The target, an RT0821/Lpp0805 family surface protein from Variovorax: MLTGSLAGAAPGSVAARAMDDSDRRHAASALEASPDGQASAWRNRETGDSFVFTPTRSFDQRGARCRDFRLEVTVGERPDSIGGSACRQADGAWRISG

The starting antibody Fv: VH: QVQLLESGAELARPGASVKLSCKASGYNFAGSSIQWVRQRPGQGLEWIGAIRVGLGTTRYSQKFKGKATLTADTSSSTASMQLSSLASEDSAVYYCARETSEDDYWGQGTSVTVSS VL: DIQMTQSPSSLSASLGGKVTITCKANQDIINLLAWYQHKPGKGPRLLIYYSSTLQSGISSRFSGSGSGRDYSFSISNLEPEDAATYYCLQDLKGTFTFGGGTKLEIK

Backbone model:
């Protein structure tokens, strides 16, 4: 499960509000298993929104596995792209750090 | 429980417009998307477009840009498609559909016949 | 523009047999491919999504596989009610494209 706020999204950005719990689980799976640079794509069947999630860099911080990522969200015909970082927690969840 | 009820058959002349409706029941319409698909006689399925109801955002196949206009009214739980500048090639059965993470739901289809 | 090429356009098979239908995309669609069944007078029915995930309530006689640009759909132990037209659908980034369809006849 990917937790935390997608900080850095512009006000009114569709990416700032697009992910539900299902989308956050997909993103966490990609952070857990996908190689750096490999895109994972899914479509939320409930909302119709499309996602392309790419881990971009892996690193350690205070003993925790961390990764940078890029997320592209398409609502309707408007893509929006944001970057972020997340670190793996002791319980196996991934938390957005910035 | 989830049902999509489409409007009745349409007869139109070339150049006219028609508006098809798809009334939803049994679920949270405002949080969903409605897809539109057609099938011309003897042809395969064609995706027309979709509307995300609560936001009003739309997506269209390139072929149907300028032909189809999708709208939704949350107070009546109705999605609508207007087809403009009708030609004989627009004679088809038109379906609305809603999908979820668990299943998909389709209307019964609306026949549109364009003849002179 | 994502294009889908579906093969064959029609086929005929015996009860209890197995058929395989293919779809090829003109670009990587990252497993965002569904398979639909369509019978005259009814709306289409979703069978498989995400390339290989069986929709709830659908028989395990239906299966899907593939990745990248190349995807396959199979029906085993054919039954009379399997006579229909089958379509693949790509849904990457919210733009959808149906394959041309495969009409299956049971002889």
């Amino acid at each position: 499960m990917l937790t935390g706020s997608l900080a850095g999204a512009a006000p009114g950005s569709v990416a700032a509000r697009a992910m539900d719990d299902s989308d956050r689980r997909h993103a966490a799976s990609a952070l857990e298993a996908s190689p750096d640079g490999q895109a994972s794509a899914w479509r939320n069947r409930e909302t119709g929104d499309s996602f392309v999630f790419t881990p971009t860099r892996s690193f350690d911080q205070r003993g925790a596995r961390c990764r940078d990522f890029r997320l592209e969200v398409t609502v309707g015909e408007r893509p929006d792209s944001i970057g972020g970082s997340a670190c793996r927690q002791a319980d196996g969840a991934w938390r957005i750090s910035g | 429980q989830v049902q999509l009820l489409e409007s009745g058959a349409e007869l139109a002349r070339p150049g006219a417009s028609v508006k098809l409706s798809c009334k939803a029941s049994g679920y949270n319409f405002a949080g969903s998307s409605i897809q539109w698909v057609r099938q011309r006689p003897g042809q395969g399925l064609e995706w027309i477009g979709a509307i995300r109801v609560g936001l009003g955002t739309t997506r269209y196949s390139q072929k149907f840009k300028g032909k189809a206009t999708l709208t939704a009214d949350t107070s009546s739980s109705t999605a609508s498609m207007q087809l403009s500048s009708l030609a004989s090639e627009d004679s088809a059965v038109y379906y609305c559909a809603r999908e979820t993470s668990e299943d998909d739901y389709w209307g019964q289809g609306t026949s549109v016949t364009v003849s002179s | 523009d994502i294009q889908m090429t579906q093969s064959p356009s029609s086929l005929s098979a015996s009860l209890g047999g197995k058929v395989t239908i293919t779809c090829k995309a003109n670009q990587d669609i990252i497993n965002l491919l569904a398979w639909y069944q369509h019978k005259p007078g009814k709306g289409p029915r979703l069978l498989i999504y995400y390339s290989s995930t069986l929709q709830s309530g659908i028989s395990s006689r239906f299966s899907g596989s593939g990745s990248g640009r190349d995807y396959s759909f199979s029906i085993s132990n054919l039954e009379p009610e399997d006579a229909a037209t089958y379509y693949c659908l790509q849904d990457l980034k919210g733009t959808f494209t149906f394959g041309g369809g495969t009409k299956l006849e049971i002889k």

Numbering runs sequentially along each chain, with no antibody scheme applied. Binder residues are marked heavy or light.

The site centers on target A41 through S50, where a nonpolar pair, A41 and W42, leads into the charged R43, R45, E46 and D49. Target E72 through E77 supplies a second stretch. The light chain covers the nonpolar pair, both CDR3 loops meet the target's arginines, and CDR-H2 reaches target D49 and V75. All structures and outcomes here are model predictions, so experiments could tell a different story.

## Trial 1: light D91S

The swap is light D91S, and the predicted hold on the target is tighter. The aspartate lies against target R43 and forms a salt bridge with it, whereas the serine makes a backbone hydrogen bond. Nearby, light I30 gains contact with target A39 and S40, light K93 takes over from light G94 in bonding to target S50, and light Y49 leaves target R45. The benefit may come from this wider resettling. This design becomes the parent, the one that new swaps are built on and compared with.

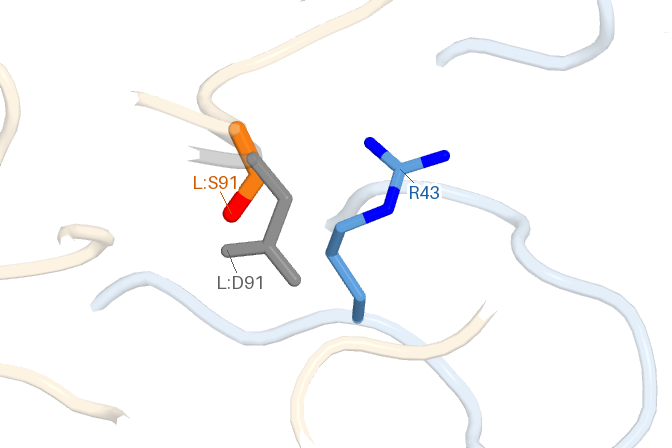
Light D91S beside target R43, with the old side chain gray, the new one orange and the target blue. The close-ups each come from a single predicted structure, whose polar contacts are dashed; the text follows the consensus of the predictions, so the two can differ.

## Trial 2: light L32Y

In the computational screen, light L32Y is predicted to weaken binding sharply. The leucine rests on target A41 and W42, and with tyrosine there the complex cannot be modelled reliably. A rigid ring is plausibly too bulky for this spot. Leucine stays.

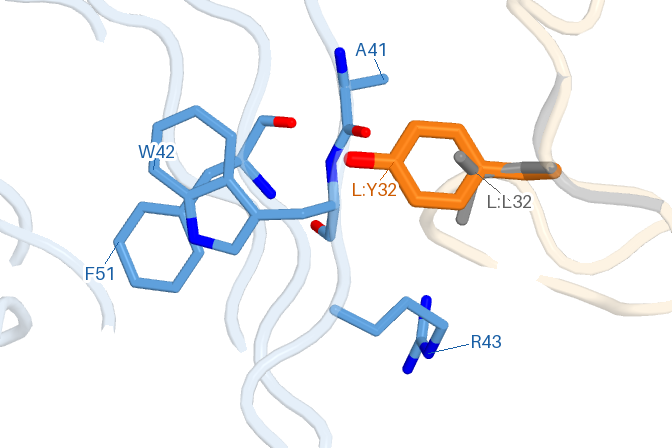
Light L32Y overlaid on the parent's pose, with target A41, W42, R43 and F51.

## Trial 3: heavy T100E and E102I, light Y50R and G94F

The form with heavy T100E, heavy E102I, light Y50R and light G94F is predicted to perform far worse than the parent. In the parent, heavy T100 and E102 hold target R45 through packing and a salt bridge. Light Y50 meets target W42 and the R43 backbone, while light G94 grazes target T74 and G76. The variant has no trustworthy pose, and no single swap can be blamed. All four are dropped.

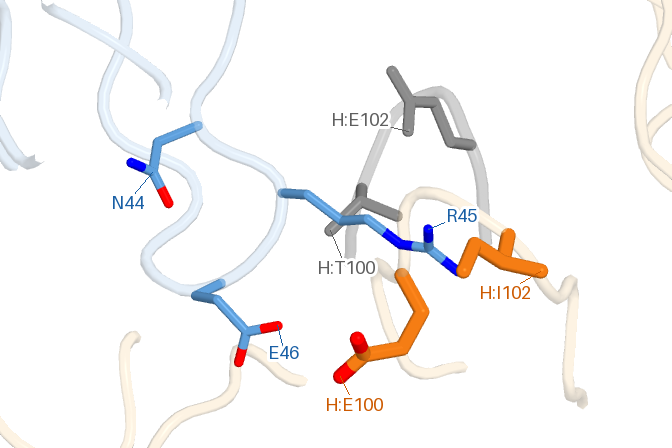
Heavy T100E and E102I overlaid on the parent's pose, with target N44, R45 and E46.

## Trial 4: heavy R52Y and T100N, light L32F and F96D

Computationally, the binder carrying heavy R52Y, heavy T100N, light L32F and light F96D binds much less favorably than the parent. The original residues all touch the target: heavy R52 at T47 and D49, heavy T100 at R45, light L32 at A41 and W42, and light F96 at R43. The new arrangement is too uncertain to read, though losing the salt bridge to target D49 and putting another ring at light 32 are reasonable suspects. The parent stands.

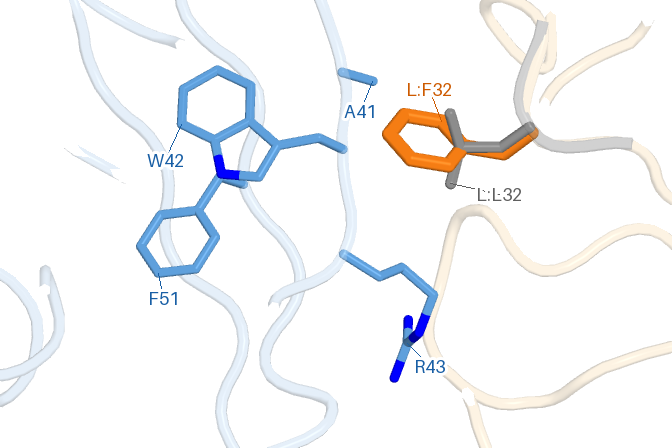
Light L32F overlaid on the parent's pose, with target A41, W42, R43 and F51.

## Trial 5: light Q55E

Light Q55E likely leaves complex formation about where it is. Neither glutamine nor glutamate makes lasting contact with the target from this CDR-L2 position, so the added charge has no obvious partner. The swap is not kept.

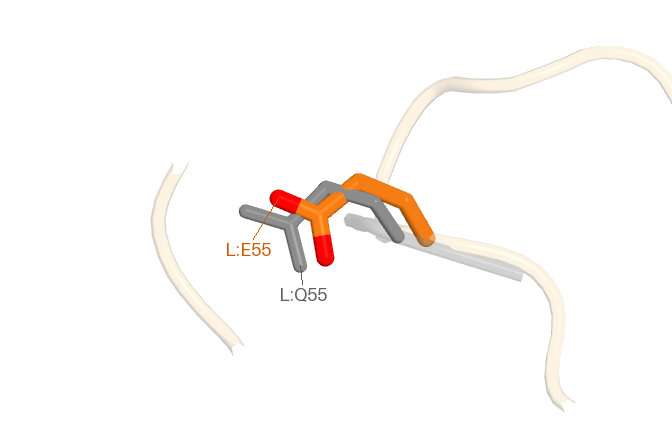
Light Q55E, with no target residue near enough to draw.

## Trial 6: heavy R52F

Heavy R52F is expected to lower affinity greatly. This CDR-H2 arginine lies along target T47 and pairs with the negative charge of target D49. Phenylalanine offers bulk but cannot form that salt bridge, which probably explains the loss, although there is no dependable pose to check. Arginine stays.

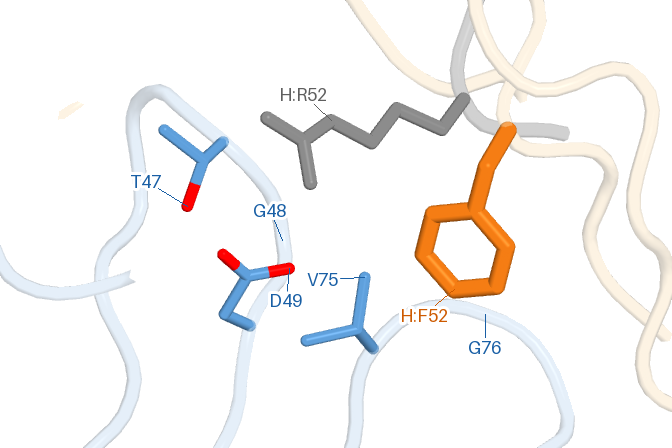
Heavy R52F among target T47, G48, D49, V75 and G76.

## Trial 7: light L32M

With light L32M, the modelled hold on the target is tighter. Methionine sits on target A41 and W42 just as leucine does, so the contacts alone don't explain the gain. My guess is that a flexible, unbranched nonpolar chain fits this surface better than a branched one or a ring. The swap joins light D91S in the new parent.

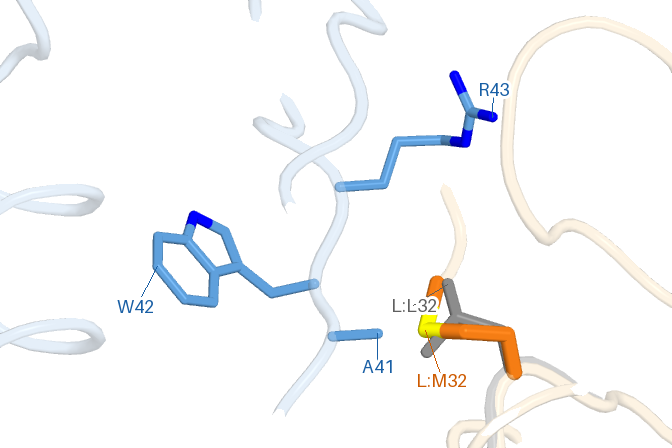
Light L32M beside target A41, W42 and R43.

## Trial 8: heavy R52Y

Heavy R52Y on its own is predicted to weaken binding severely. Tyrosine still touches target T47 and adds G48, but the salt bridge to target D49 is gone and the pose shifts. Heavy E102 also loses its bridge to target R45, and new hydrogen bonds to target G76, R45 and S50 apparently don't compensate. Together with heavy R52F, this suggests that packing cannot stand in for the charge pair. The parent is unchanged.

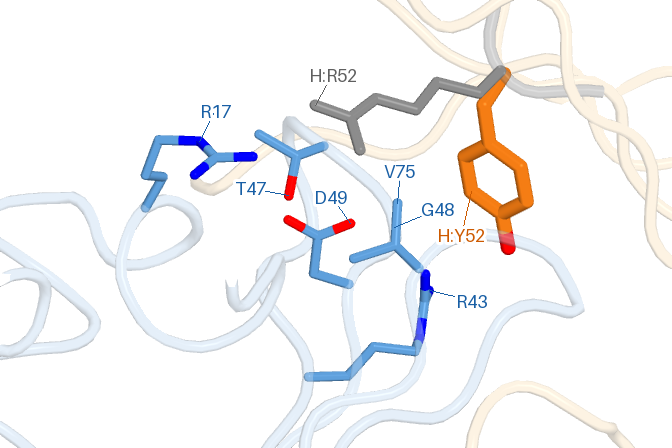
Heavy R52Y with target R17, R43, T47, G48, D49 and V75.

## Trial 9: light Y50V

The light Y50V form is predicted to perform on a par with the parent. In this parent the CDR-L2 tyrosine only brushes target W42 and R43, so there seems little to lose when valine makes no consistent contact. Tyrosine is retained.

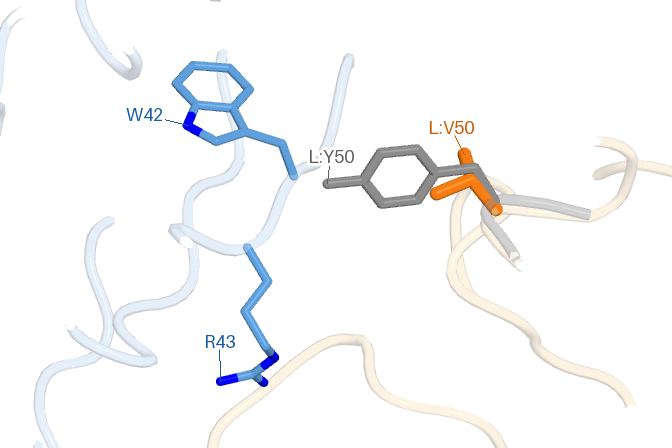
Light Y50V near target W42 and R43.

## Trial 10: heavy E102D

Computationally, the binder carrying heavy E102D binds comparably to the parent. The shorter acid keeps the salt bridge from CDR-H3 to target R45 and also packs against that arginine. Keeping the same charge and partner fits a neutral result, and the swap is not adopted.

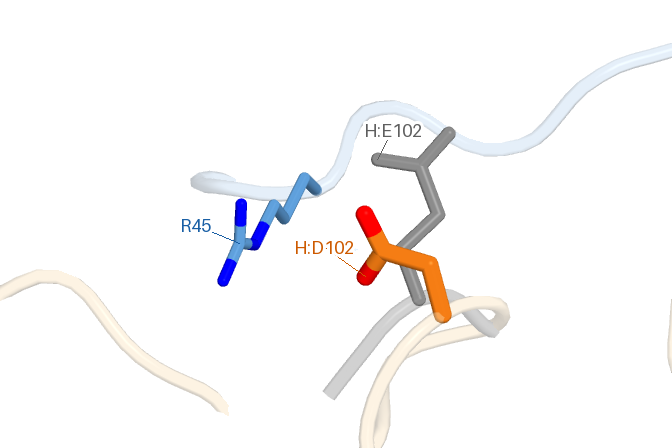
Heavy E102D beside target R45.

## Trial 11: light S91D

Light S91D, which restores the starting residue, likely makes little difference to complex formation. The serine's backbone hydrogen bond to target R43 gives way to glancing contact with R43 and R45, with no return of the original salt bridge. Heavy T100 and E102 also let go of target R45. Serine's earlier advantage therefore seems to depend on its surroundings, which now include light M32. The parent keeps serine.

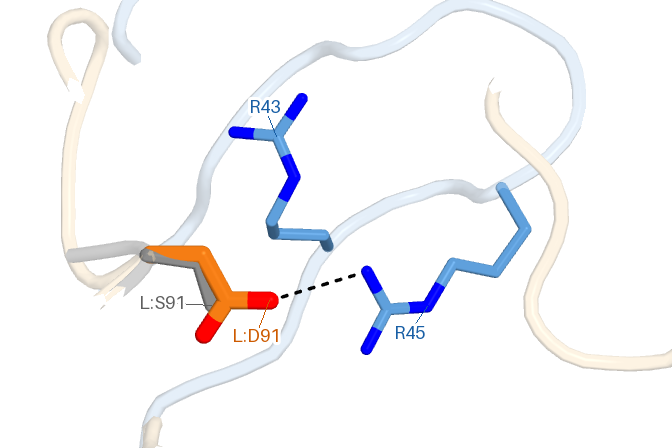
Light S91D near target R43 and R45.

## Trial 12: heavy S32N and D103N, light L92W and K93L

Together, heavy S32N, heavy D103N, light L92W and light K93L are expected to lower affinity substantially. Both heavy positions remain on the fringe, by target E46 and R45, and light W92 gains packing on target S50 and V52. Light L93, however, lacks the lysine's salt bridge to target E72 and its backbone hydrogen bonds to target R43 and S50. Elsewhere, heavy R52 picks up target A18, while heavy T100 and E102 lose target R45. The missing charge at light 93 is a plausible cause, but it isn't tested alone. None of these is kept.

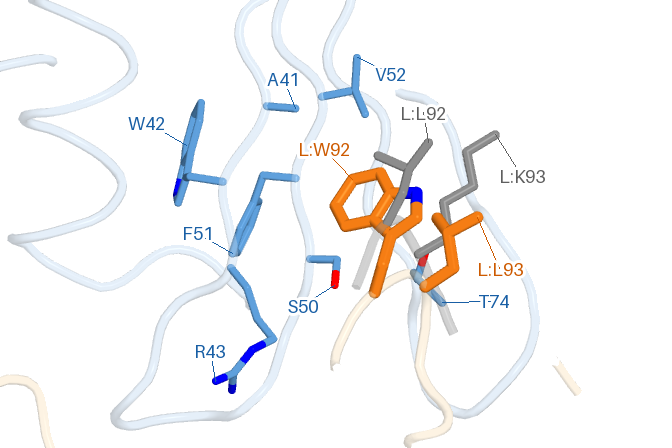
Light L92W and K93L with target residues including R43, S50, V52 and T74.

## Trial 13: light Y50G

The swap is light Y50G, and the predicted hold is looser. Glycine gives up the tyrosine's faint contact with target W42 and R43, but valine does so without penalty, so contacts don't account for the difference. Having no side chain may leave CDR-L2 too flexible or poorly supported. Tyrosine stays.

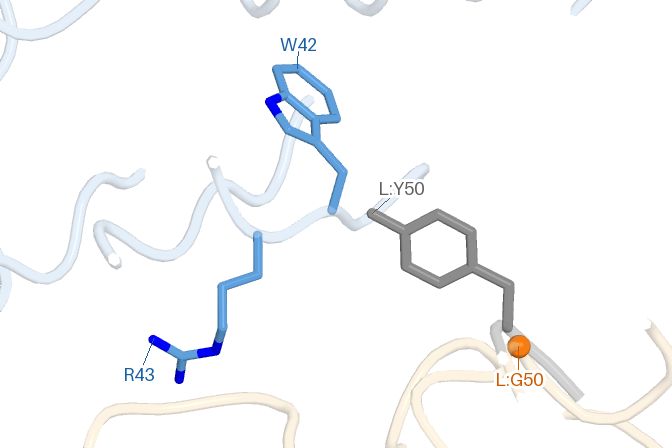
Light Y50G near target W42 and R43.

## Trial 14: heavy E99M

In the screen, heavy E99M is predicted to leave binding essentially unchanged. The glutamate's salt bridge to target R43 becomes a marginal touch, and heavy E102 loses its bridge to target R45. Meanwhile heavy R52 gains packing on target V75, and light Y50 hydrogen bonds to the target R43 backbone, which may offset those losses. The parent keeps glutamate.

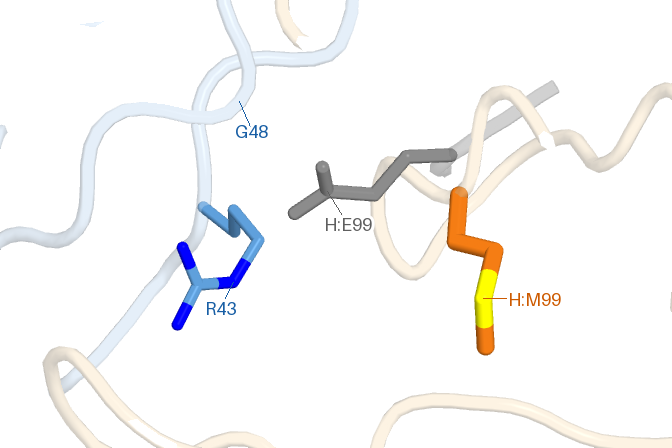
Heavy E99M near target R43 and G48.

## Trial 15: heavy G31R and T100S, light S91D and K93R

The form with heavy G31R, heavy T100S, light S91D and light K93R is predicted to perform better than the parent. Light R93 loses the lysine's backbone hydrogen bonds but keeps the salt bridge to target E72 and adds packing on target V52. Light D91 now forms a salt bridge with target R43. Heavy S100 trades packing on target R45 for a backbone hydrogen bond, and heavy R31, like the glycine, only skims target E46 and T47.

Heavy R59 and light Y50 also gain hydrogen bonds to the backbone of target V75 and R43 respectively, while heavy E102 loses its bridge to target R45. Having two complementary charges in CDR-L3 may help, but the credit belongs to the set. All four swaps enter the parent.

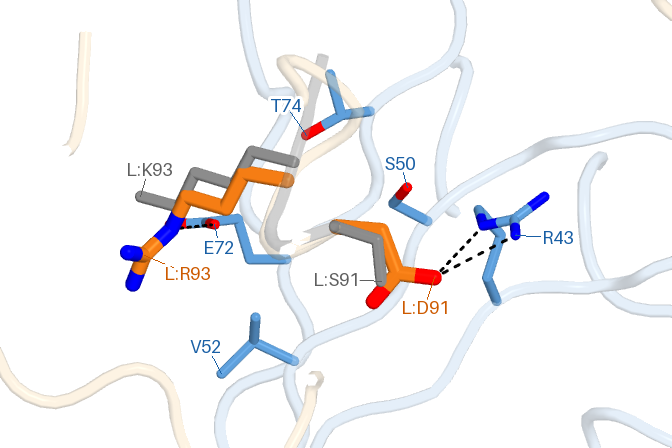
Light K93R and S91D with target R43, S50, V52, E72 and T74.

## Trial 16: light Y50I

Computationally, the binder carrying light Y50I binds about as well as the parent. Isoleucine preserves the packing on target W42 but loses the hydrogen bond to the target R43 backbone, suggesting that this bond is dispensable. The swap is not taken forward.

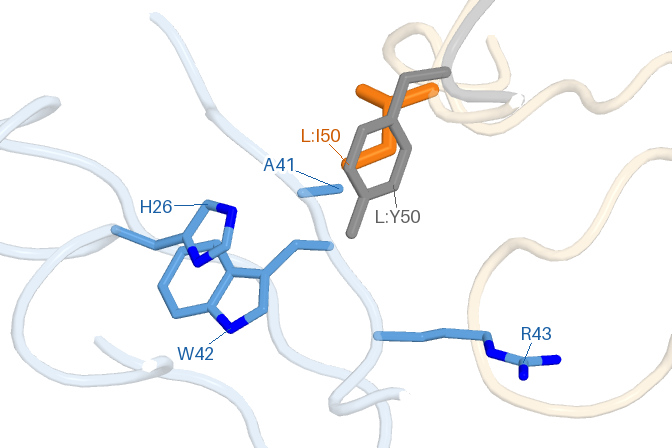
Light Y50I with target H26, A41, W42 and R43.

## What this target wants

The best design is the one from trial 15, predicted to bind far better than the start. It carries heavy G31R and T100S plus light L32M and K93R, with light 91 back at its original aspartate.

Its sequence: VH: QVQLLESGAELARPGASVKLSCKASGYNFARSSIQWVRQRPGQGLEWIGAIRVGLGTTRYSQKFKGKATLTADTSSSTASMQLSSLASEDSAVYYCARESSEDDYWGQGTSVTVSS VL: DIQMTQSPSSLSASLGGKVTITCKANQDIINMLAWYQHKPGKGPRLLIYYSSTLQSGISSRFSGSGSGRDYSFSISNLEPEDAATYYCLQDLRGTFTFGGGTKLEIK

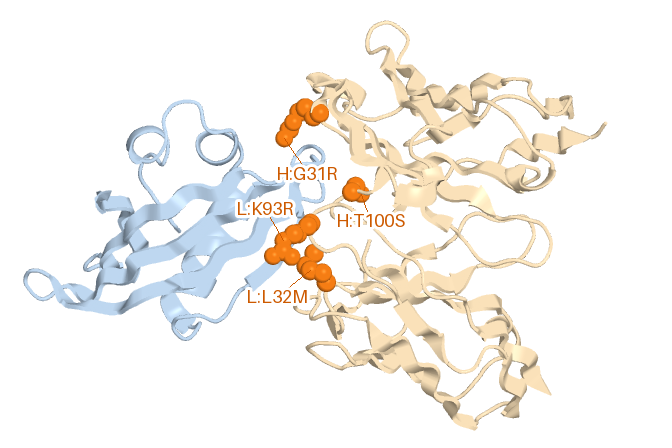
The whole final complex, with the target pale blue, the binder pale orange and the side chains that differ from the start as orange spheres.

The predictions most clearly favor arginine at heavy 52, paired with target D49, and a flexible nonpolar side chain at light 32, over target A41 and W42, where methionine is the best of those tried. Avoid aromatic rings at both positions. They also favor a positive residue at light 93 facing target E72, although that evidence comes only from combined swaps.

Around target R43 and R45, the predictions allow more freedom: light 91 can be serine or aspartate depending on context, heavy 102 accepts either acid, and heavy 99 tolerates methionine. Light 50 accepts tyrosine, valine or isoleucine, but glycine is disfavored.

The modelled interface also rests on light I30 against target A39 to A41, light F96 against target R43, and heavy R59, Y60 and K65 around target E77. None of these is swapped alone, so their individual worth is unknown and keeping them is the cautious choice.